# Minibinder mutations against a Eubacteriales metallopeptidase family protein

The target is a metallopeptidase family protein from Eubacteriales.

Target sequence: MVTFEECAQMLDEIADSMPQELFRDLNGGMSLEPQAKLHPQSVRGELFILGEYVRNSIGNSIVFYYGSIMKVYGRLPNDRLYNELEKIMHHEVKHHNEHLSGCDDLGICDDEQIVSYLKSNGING

Starting binder: MNFSDLFMLVFKVMAKKVEDKKLFALLYAIQEDVGYDAYDEAVGNGESDEDIALAILDATFDAFFKKVGEDEEIEEIGEEVREGIKERVEELQQ

In silico complex, binder last:
């Protein structure tokens, strides 16, 4: 299984490969937290938050949850895990760029994220 | 080229051609919304790497214009990005 440090390195490599303008004004930076985080709509403790875009008075930041990632994708080979981490990274960077574009009021994007996440994590099954 | 290569190729060409940072951020966000389905459809139709990348780009700009309305200057930028993609794919296939 990928260690916390290996997961952090993969995320750093993914971010370095992206156009750096996408990270403009991400003043809270990016972090990998060791714990898992359950979605507020999780009824049976099965819906995990893998990453999130946080806006608050201190700044804008992206947070990834190692515990959640391992519970959902921990059995994958490293190359498959890397691909899933790419998707998670792009998803959170999308939120930041929605904010940068001045289209913060696009509630449809947030709702579509929740629906997509639920489908991806087996709620429909 | 795989999904990640083509998706990133389109982003990198857009980053070069789209000077307005707010416009670029919006186009990036839209591509993340619509580009995956465009990729899957183009691959399912057996399209070349160039045509797959163009399908991703076209889906992105079509969704942009549906959201904010047609704009001649942005249409010209879209054509510049389109030509840049063709050029970049040809370079990688040489």
């Amino acid at each position: 299984m990928v260690t916390f440090e290996e997961c952090a390195q993969m995320l750093d490599e993914i971010a370095d490969s992206m156009p750096q303008e996408l990270f403009r004004d991400l003043n809270g930076g990016m972090s990998l937290e060791p714990q898992a985080k359950l979605h507020p709509q999780s009824v049976r403790g099965e819906l995990f938050i893998l990453g999130e875009y946080v806006r608050n008075s201190i700044g804008n930041s992206i947070v990834f949850y190692y515990g959640s990632i391992m519970k959902v994708y921990g059995r994958l080979p490293n190359d498959r895990l890397y691909n899933e981490l790419e998707k998670i990274m792009h998803h959170e960077v999308k939120h930041h760029n929605e904010h940068l574009s001045g289209c913060d009021d696009l509630g449809i994007c947030d709702d579509e994220q929740i629906v997509s996440y639920l489908k991806s994590n087996g709620i429909n099954g | 080229m795989n999904f990640s290569d083509l998706f990133m190729l389109v982003f990198k060409v857009m980053a070069k051609k789209v000077e307005d940072k707010k416009l670029f951020a919006l186009l990036y966000a839209i591509q993340e919304d619509v580009g995956y389905d465009a990729y899957d459809e183009a691959v399912g139709n057996g399209e070349s790497d160039e045509d797959i990348a163009l399908a991703i780009l076209d889906a992105t700009f079509d969704a942009f214009f549906k959201k904010v309305g047609e704009d001649e200057e942005i249409e010209e930028i879209g054509e510049e990005v389109r030509e840049g993609i063709k050029e970049r794919v040809e370079e990688l296939q040489q």

All structures and binding outcomes here are computed predictions, not measurements.

## Round 1: Tyr28Ile + Glu32Pro

Does the Tyr28Ile + Glu32Pro binder lose affinity for the target?

Prediction: Yes, modelled affinity is lost. In binder helix 2, Tyr28 rests against target Leu22, Val93, Lys94 and Asn97, and both original residues hydrogen-bond to target His90. The variant cannot be placed reliably. Lost hydrogen bonds or a helix disturbed by proline could be responsible. The starting design stays.

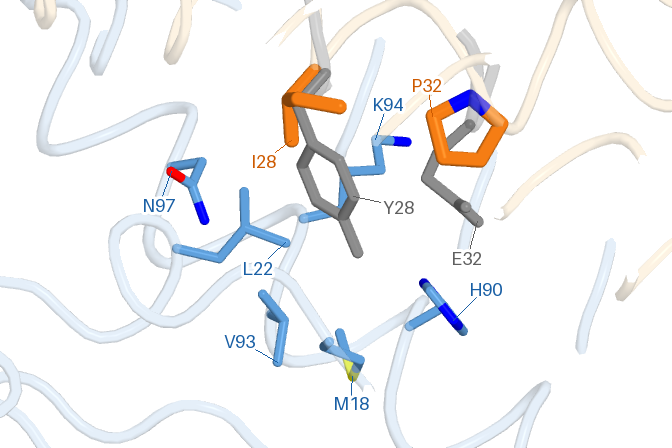
Tyr28Ile + Glu32Pro laid onto the earlier pose, with old side chains gray, new ones orange, and target residues, including Leu22, His90 and Lys94, blue. In every panel, a dashed line is a polar contact in that particular model; the discussion ignores those that don't recur across predictions.

## Round 2: Ser4Asn

Judge the Ser4Asn variant: does binding drop?

Prediction: No, predicted binding climbs sharply. Ser4, in binder helix 1, hydrogen-bonds to target Glu86. Asparagine keeps that bond, nestles against Glu86 and also bonds to the backbone of target Asn83, probably because its amide reaches farther. Binder Phe7 and Met8 gain contact with target His90, while binder Phe11 moves from there to target Pro19. Ser4Asn is carried forward.

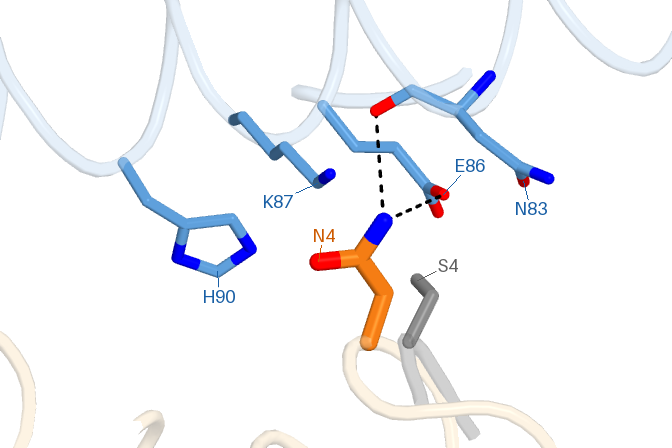
Ser4Asn near target Asn83, Glu86, Lys87 and His90, with the old binder laid onto the new pose.

## Round 3: Lys67Glu + Glu73Asp

How would Lys67Glu + Glu73Asp change engagement with the target?

Prediction: Modelled engagement weakens greatly. Binder Lys67, in helix 3, only grazes target Gly107, Cys109 and Asp111, and binder Glu73, in helix 4, brushes target Ile123. No dependable pose emerges for the variant, and such faint contacts do not explain so large a loss. Neither mutation is kept.

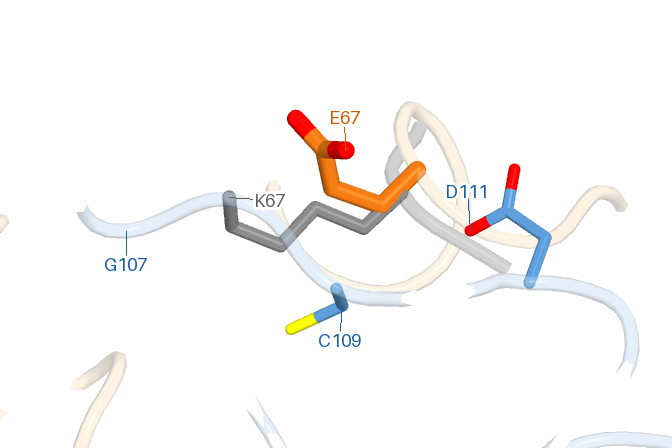
Lys67Glu laid onto the earlier pose beside target Gly107, Cys109 and Asp111.

## Round 4: Phe7Asn

After the Phe7Asn mutation, does binding go down?

Prediction: Yes, computed binding falls steeply. In the best design so far, Phe7 of helix 1 lies against target His90. With asparagine, the binder's placement becomes uncertain. A small polar amide probably cannot replace the broad face of the ring, and Phe7 stays.

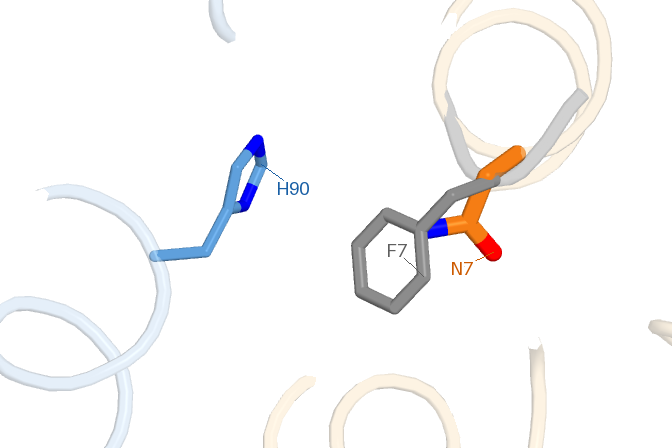
Phe7Asn beside target His90.

## Round 5: Phe7Asp

If the best design so far acquires Phe7Asp, which way does binding move?

Prediction: Most likely far downward. The model finds no convincing complex. Aspartate also removes the ring that meets target His90, and adds a charge that is costly to shield from water. Together, the two replacements suggest that small polar side chains suit this position poorly. Phe7 is retained.

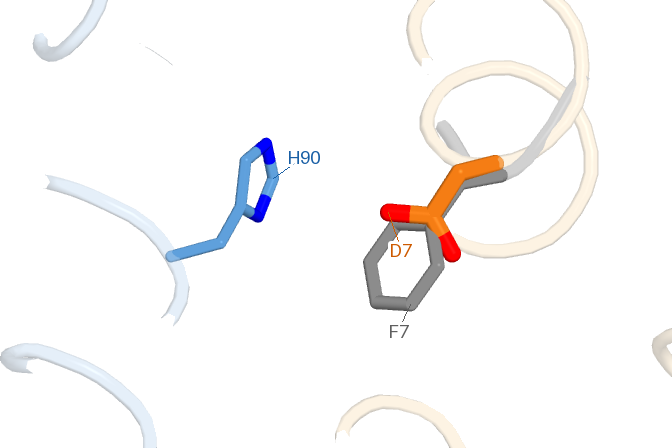
Phe7Asp laid onto the earlier pose beside target His90.

## Round 6: Ala25Met + Leu26Val

If we swap in Ala25Met + Leu26Val, does the binder hold on any differently?

Prediction: Yes, its expected hold is much weaker. In binder helix 2, Ala25 fits against target Asn97, Leu100 and Ser101, and binder Leu26 also touches that serine. The variant has no trustworthy pose. Methionine may crowd the site, or valine may destabilize the helix, but their effects cannot be separated. Both are dropped.

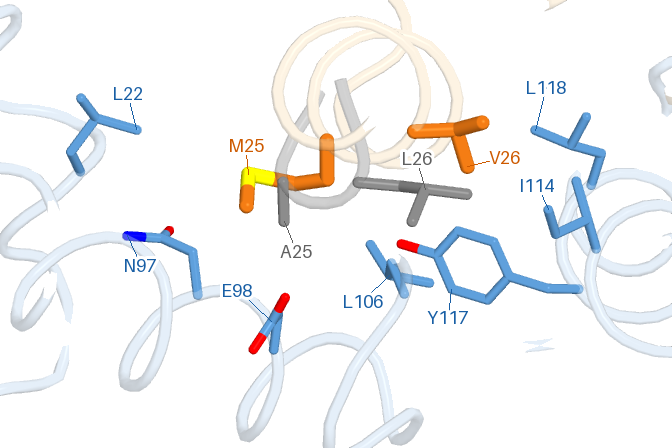
Ala25Met + Leu26Val with target residues including Asn97, Glu98, Ile114 and Tyr117.

## Round 7: Lys22Ile

Does the Lys22Ile variant lose affinity?

Prediction: Yes, it loses much of its predicted affinity. Lys22, in binder helix 2, leans on target Tyr117, whereas the isoleucine variant cannot be positioned with confidence. A long, flexible side chain may lie along that ring more easily than a short, branched one. Lys22 stays.

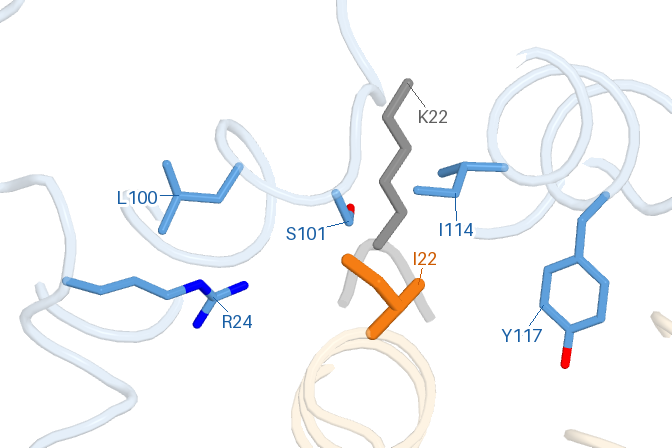
Lys22Ile with target residues including Arg24, Ile114 and Tyr117.

## Round 8: Tyr28Leu

Judge Tyr28Leu: does binding to the target drop?

Prediction: Yes, modelled binding drops heavily, leaving no reliable pose. Leucine is hydrophobic, but its side chain cannot make tyrosine's hydrogen bonds to target His90, including the one to its backbone. It probably also spans the patch of target Leu22, Val93, Lys94 and Asn97 less well. This single mutation isolates the value of binder Tyr28, which is kept.

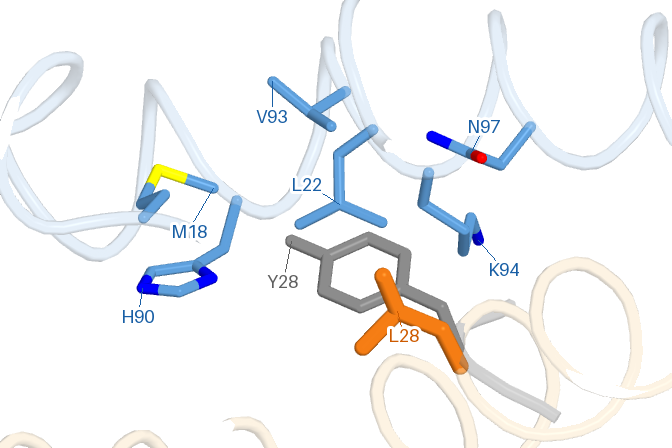
Tyr28Leu laid onto the earlier pose among target Met18, Leu22, His90, Val93, Lys94 and Asn97.

## Round 9: Lys67Val

How would Lys67Val change the binder's engagement?

Prediction: Engagement is expected to weaken greatly. Binder Lys67 only skims target Gly107, Cys109 and Asp111, yet valine leaves the complex ill defined. Lost attraction to that aspartate is conceivable, but the contacts do not account for the size of the effect. Lysine remains.

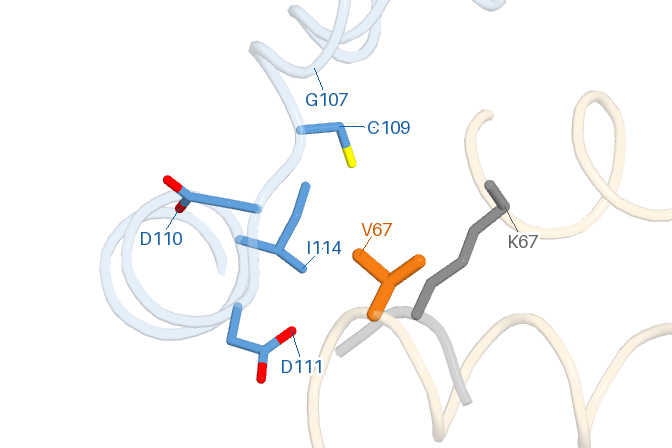
Lys67Val near target Gly107, Cys109, Asp110, Asp111 and Ile114.

## Round 10: Lys22Asn

After the Lys22Asn mutation, does binding go down?

Prediction: Yes, computed binding goes far down. Binder Asn22 trades contact with target Tyr117 for a hydrogen bond to target Arg24. Binder Lys21 no longer holds its like charge near that arginine, but binder Ala25 loses target Leu100. The lost packing apparently outweighs the polar gains, and Lys22 stays.

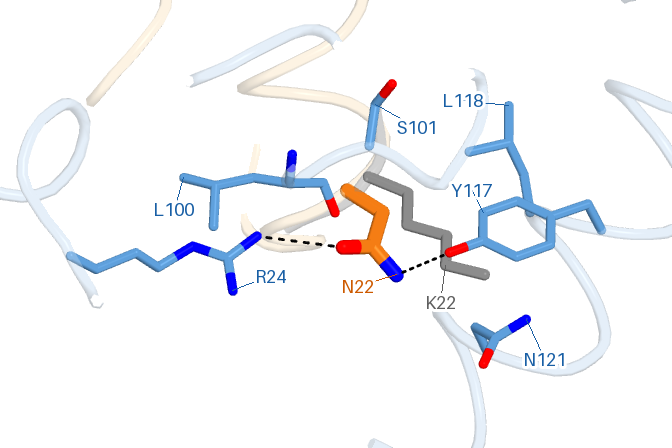
Lys22Asn with target residues including Arg24, Leu100 and Tyr117.

## Round 11: Phe24His + Glu32Val

If the best design so far acquires Phe24His + Glu32Val, which way does binding move?

Prediction: Most likely upward, by a large computed margin. In binder helix 2, Phe24 touches target Glu21 and Leu22; histidine keeps the Glu21 contact and adds a hydrogen bond to it. Binder Val32 gives up glutamate's salt bridge with target Lys94 but still sits against target His90 and Lys94.

The pose shifts. Binder Asn4 hydrogen-bonds to target His90 instead of Asn83 and Glu86, and binder Tyr28 gains packing against that histidine. A polar ring may suit the acidic target Glu21, and valine the hydrocarbon stem of target Lys94, but neither mutation can be credited alone. Both are carried forward.

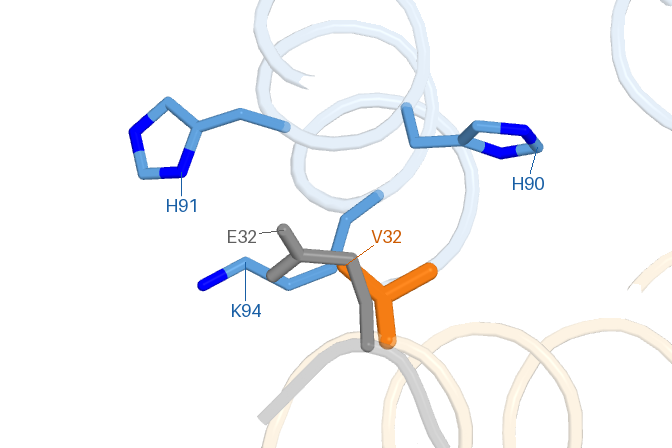
Glu32Val beside target His90, His91 and Lys94.

## Round 12: Phe3Asp

If we swap in Phe3Asp, does the binder hold on any differently?

Prediction: Yes, its modelled hold loosens. Phe3, in binder helix 1, just reaches target Glu86, while aspartate makes no lasting contact. Binder Asn4 switches its hydrogen bond from target His90 back to Glu86, and binder Met8 loses target Pro19. Repulsion between the new acid and target Glu86 may contribute. Phe3 stays.

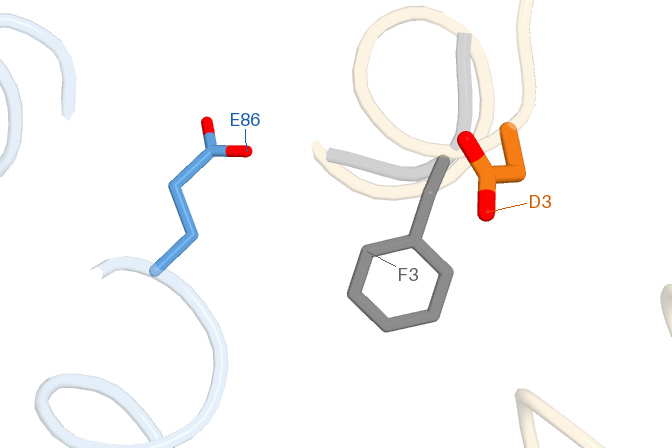
Phe3Asp beside target Glu86.

## Round 13: Phe11Val

Does the Phe11Val variant lose affinity?

Prediction: No, it gains predicted affinity. Phe11, in binder helix 1, touches target Pro19, Glu21 and Leu22; valine keeps only Pro19. However, binder Phe3 now meets target Lys87, and binder Asn4 exchanges its hydrogen bond to target His90 for one to Asn83. The smaller side chain may let the start of the helix settle better. Phe11Val is carried forward.

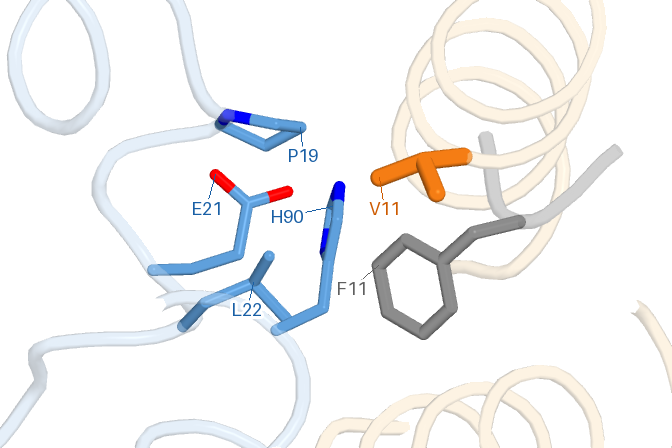
Phe11Val near target Pro19, Glu21, Leu22 and His90.

## Round 14: Ala25Ile + Asp71Glu

Judge Ala25Ile + Asp71Glu: does binding drop?

Prediction: Yes, computed binding drops. Binder Ile25 keeps target Asn97 but exchanges Leu100 and Ser101 for Tyr117. In a binder loop, Asp71 grazes target Lys119, whereas glutamate finds no steady partner. Binder Lys22 and Leu26 gain contacts, yet binder Tyr28 loses target Asn97. Bulk at position 25 may disturb the fit, though the pairing leaves this uncertain. Neither mutation is kept.

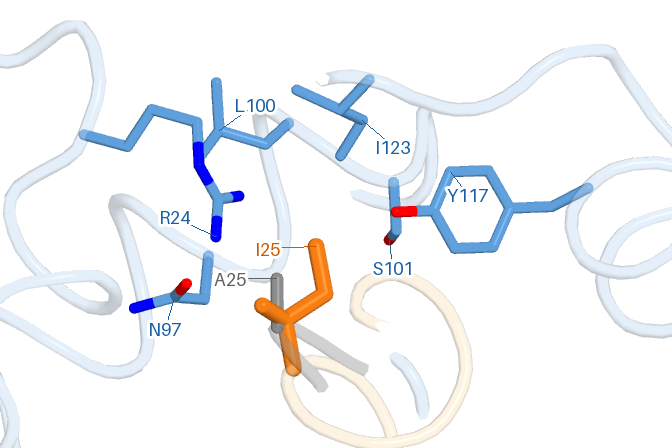
Ala25Ile with target residues including Asn97, Leu100, Ser101 and Tyr117.

## Round 15: Ala15Tyr + Ala29Tyr

How would Ala15Tyr + Ala29Tyr change engagement?

Prediction: Modelled engagement becomes far weaker. Binder Ala15, in helix 1, rests on target Pro19, and binder Ala29, in helix 2, lightly touches target Lys94 and Glu98. No credible pose results with the tyrosines. Either large ring might hold the proteins apart, and both alanines stay.

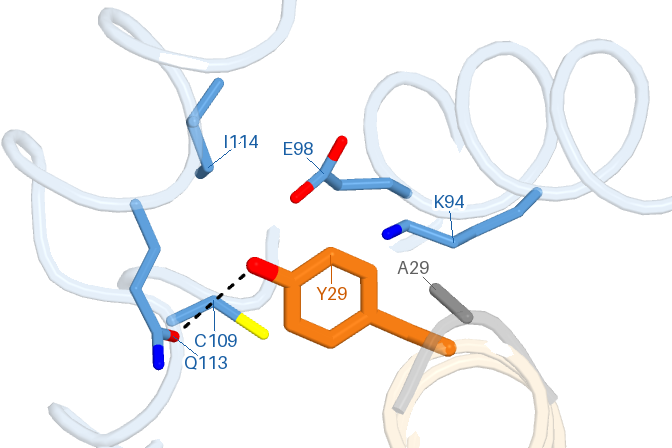
Ala29Tyr with target residues including Lys94, Glu98 and Ile114.

## Round 16: Lys67Glu + Glu73Arg

After Lys67Glu + Glu73Arg, does binding go down?

Prediction: No, predicted binding stays about level. Binder Lys67 brushes target Asp111 and Ile114, while its replacement lies against target Cys109. Binder Glu73 hardly reaches target Asn124, while the longer arginine hydrogen-bonds to the backbone of target Leu118 and Lys119 and touches Ile123. Binder Phe64 loses target Leu118, so gains and losses may cancel. Lys67Glu fares better than in round 3, but its partner mutation and parent design both differ. The pair is not adopted.

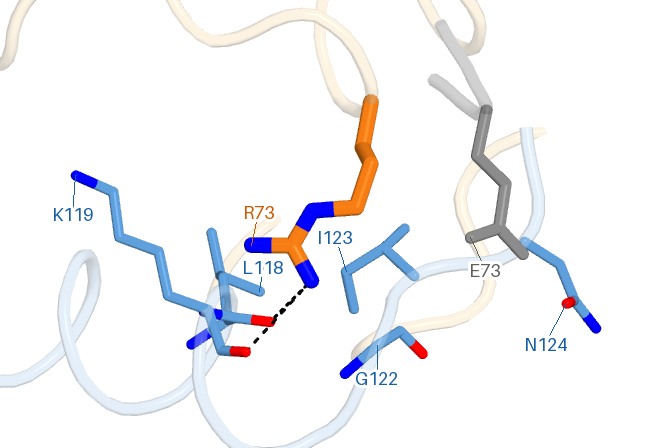
Glu73Arg near target Leu118, Lys119, Gly122, Ile123 and Asn124.

## Ser4Asn + Phe11Val + Phe24His + Glu32Val

This combination ranks best overall, with a confidently modelled interface and predicted binding far better than at the start.

Final binder: MNFNDLFMLVVKVMAKKVEDKKLHALLYAIQVDVGYDAYDEAVGNGESDEDIALAILDATFDAFFKKVGEDEEIEEIGEEVREGIKERVEELQQ

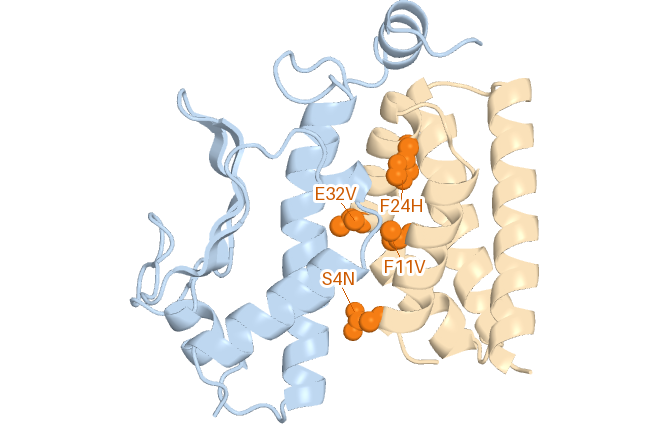
The final complex, with the target pale blue, the binder pale orange and side chains that differ from the start as orange spheres.

Along binder helix 1, the predictions favor an amide at position 4 to reach target Asn83 and Glu86, and phenylalanines at 3 and 7 against target Lys87 and His90. Compact hydrophobic residues at 11 and 15 cover target Pro19.

Along binder helix 2, they favor Tyr28, which hydrogen-bonds to target His90 while spanning Leu22, Val93, Lys94 and Asn97. They also favor lysine at binder position 22 and, as a pair, histidine at 24 beside target Glu21 and valine at 32 against target His90 and Lys94.

The predictions discourage aspartate at binder position 3, small polar residues at 7, aliphatic replacements at 28 and valine at 67. Bulk at 15, 25 or 29 and proline at 32 also look unfavorable, although each appears only alongside another mutation.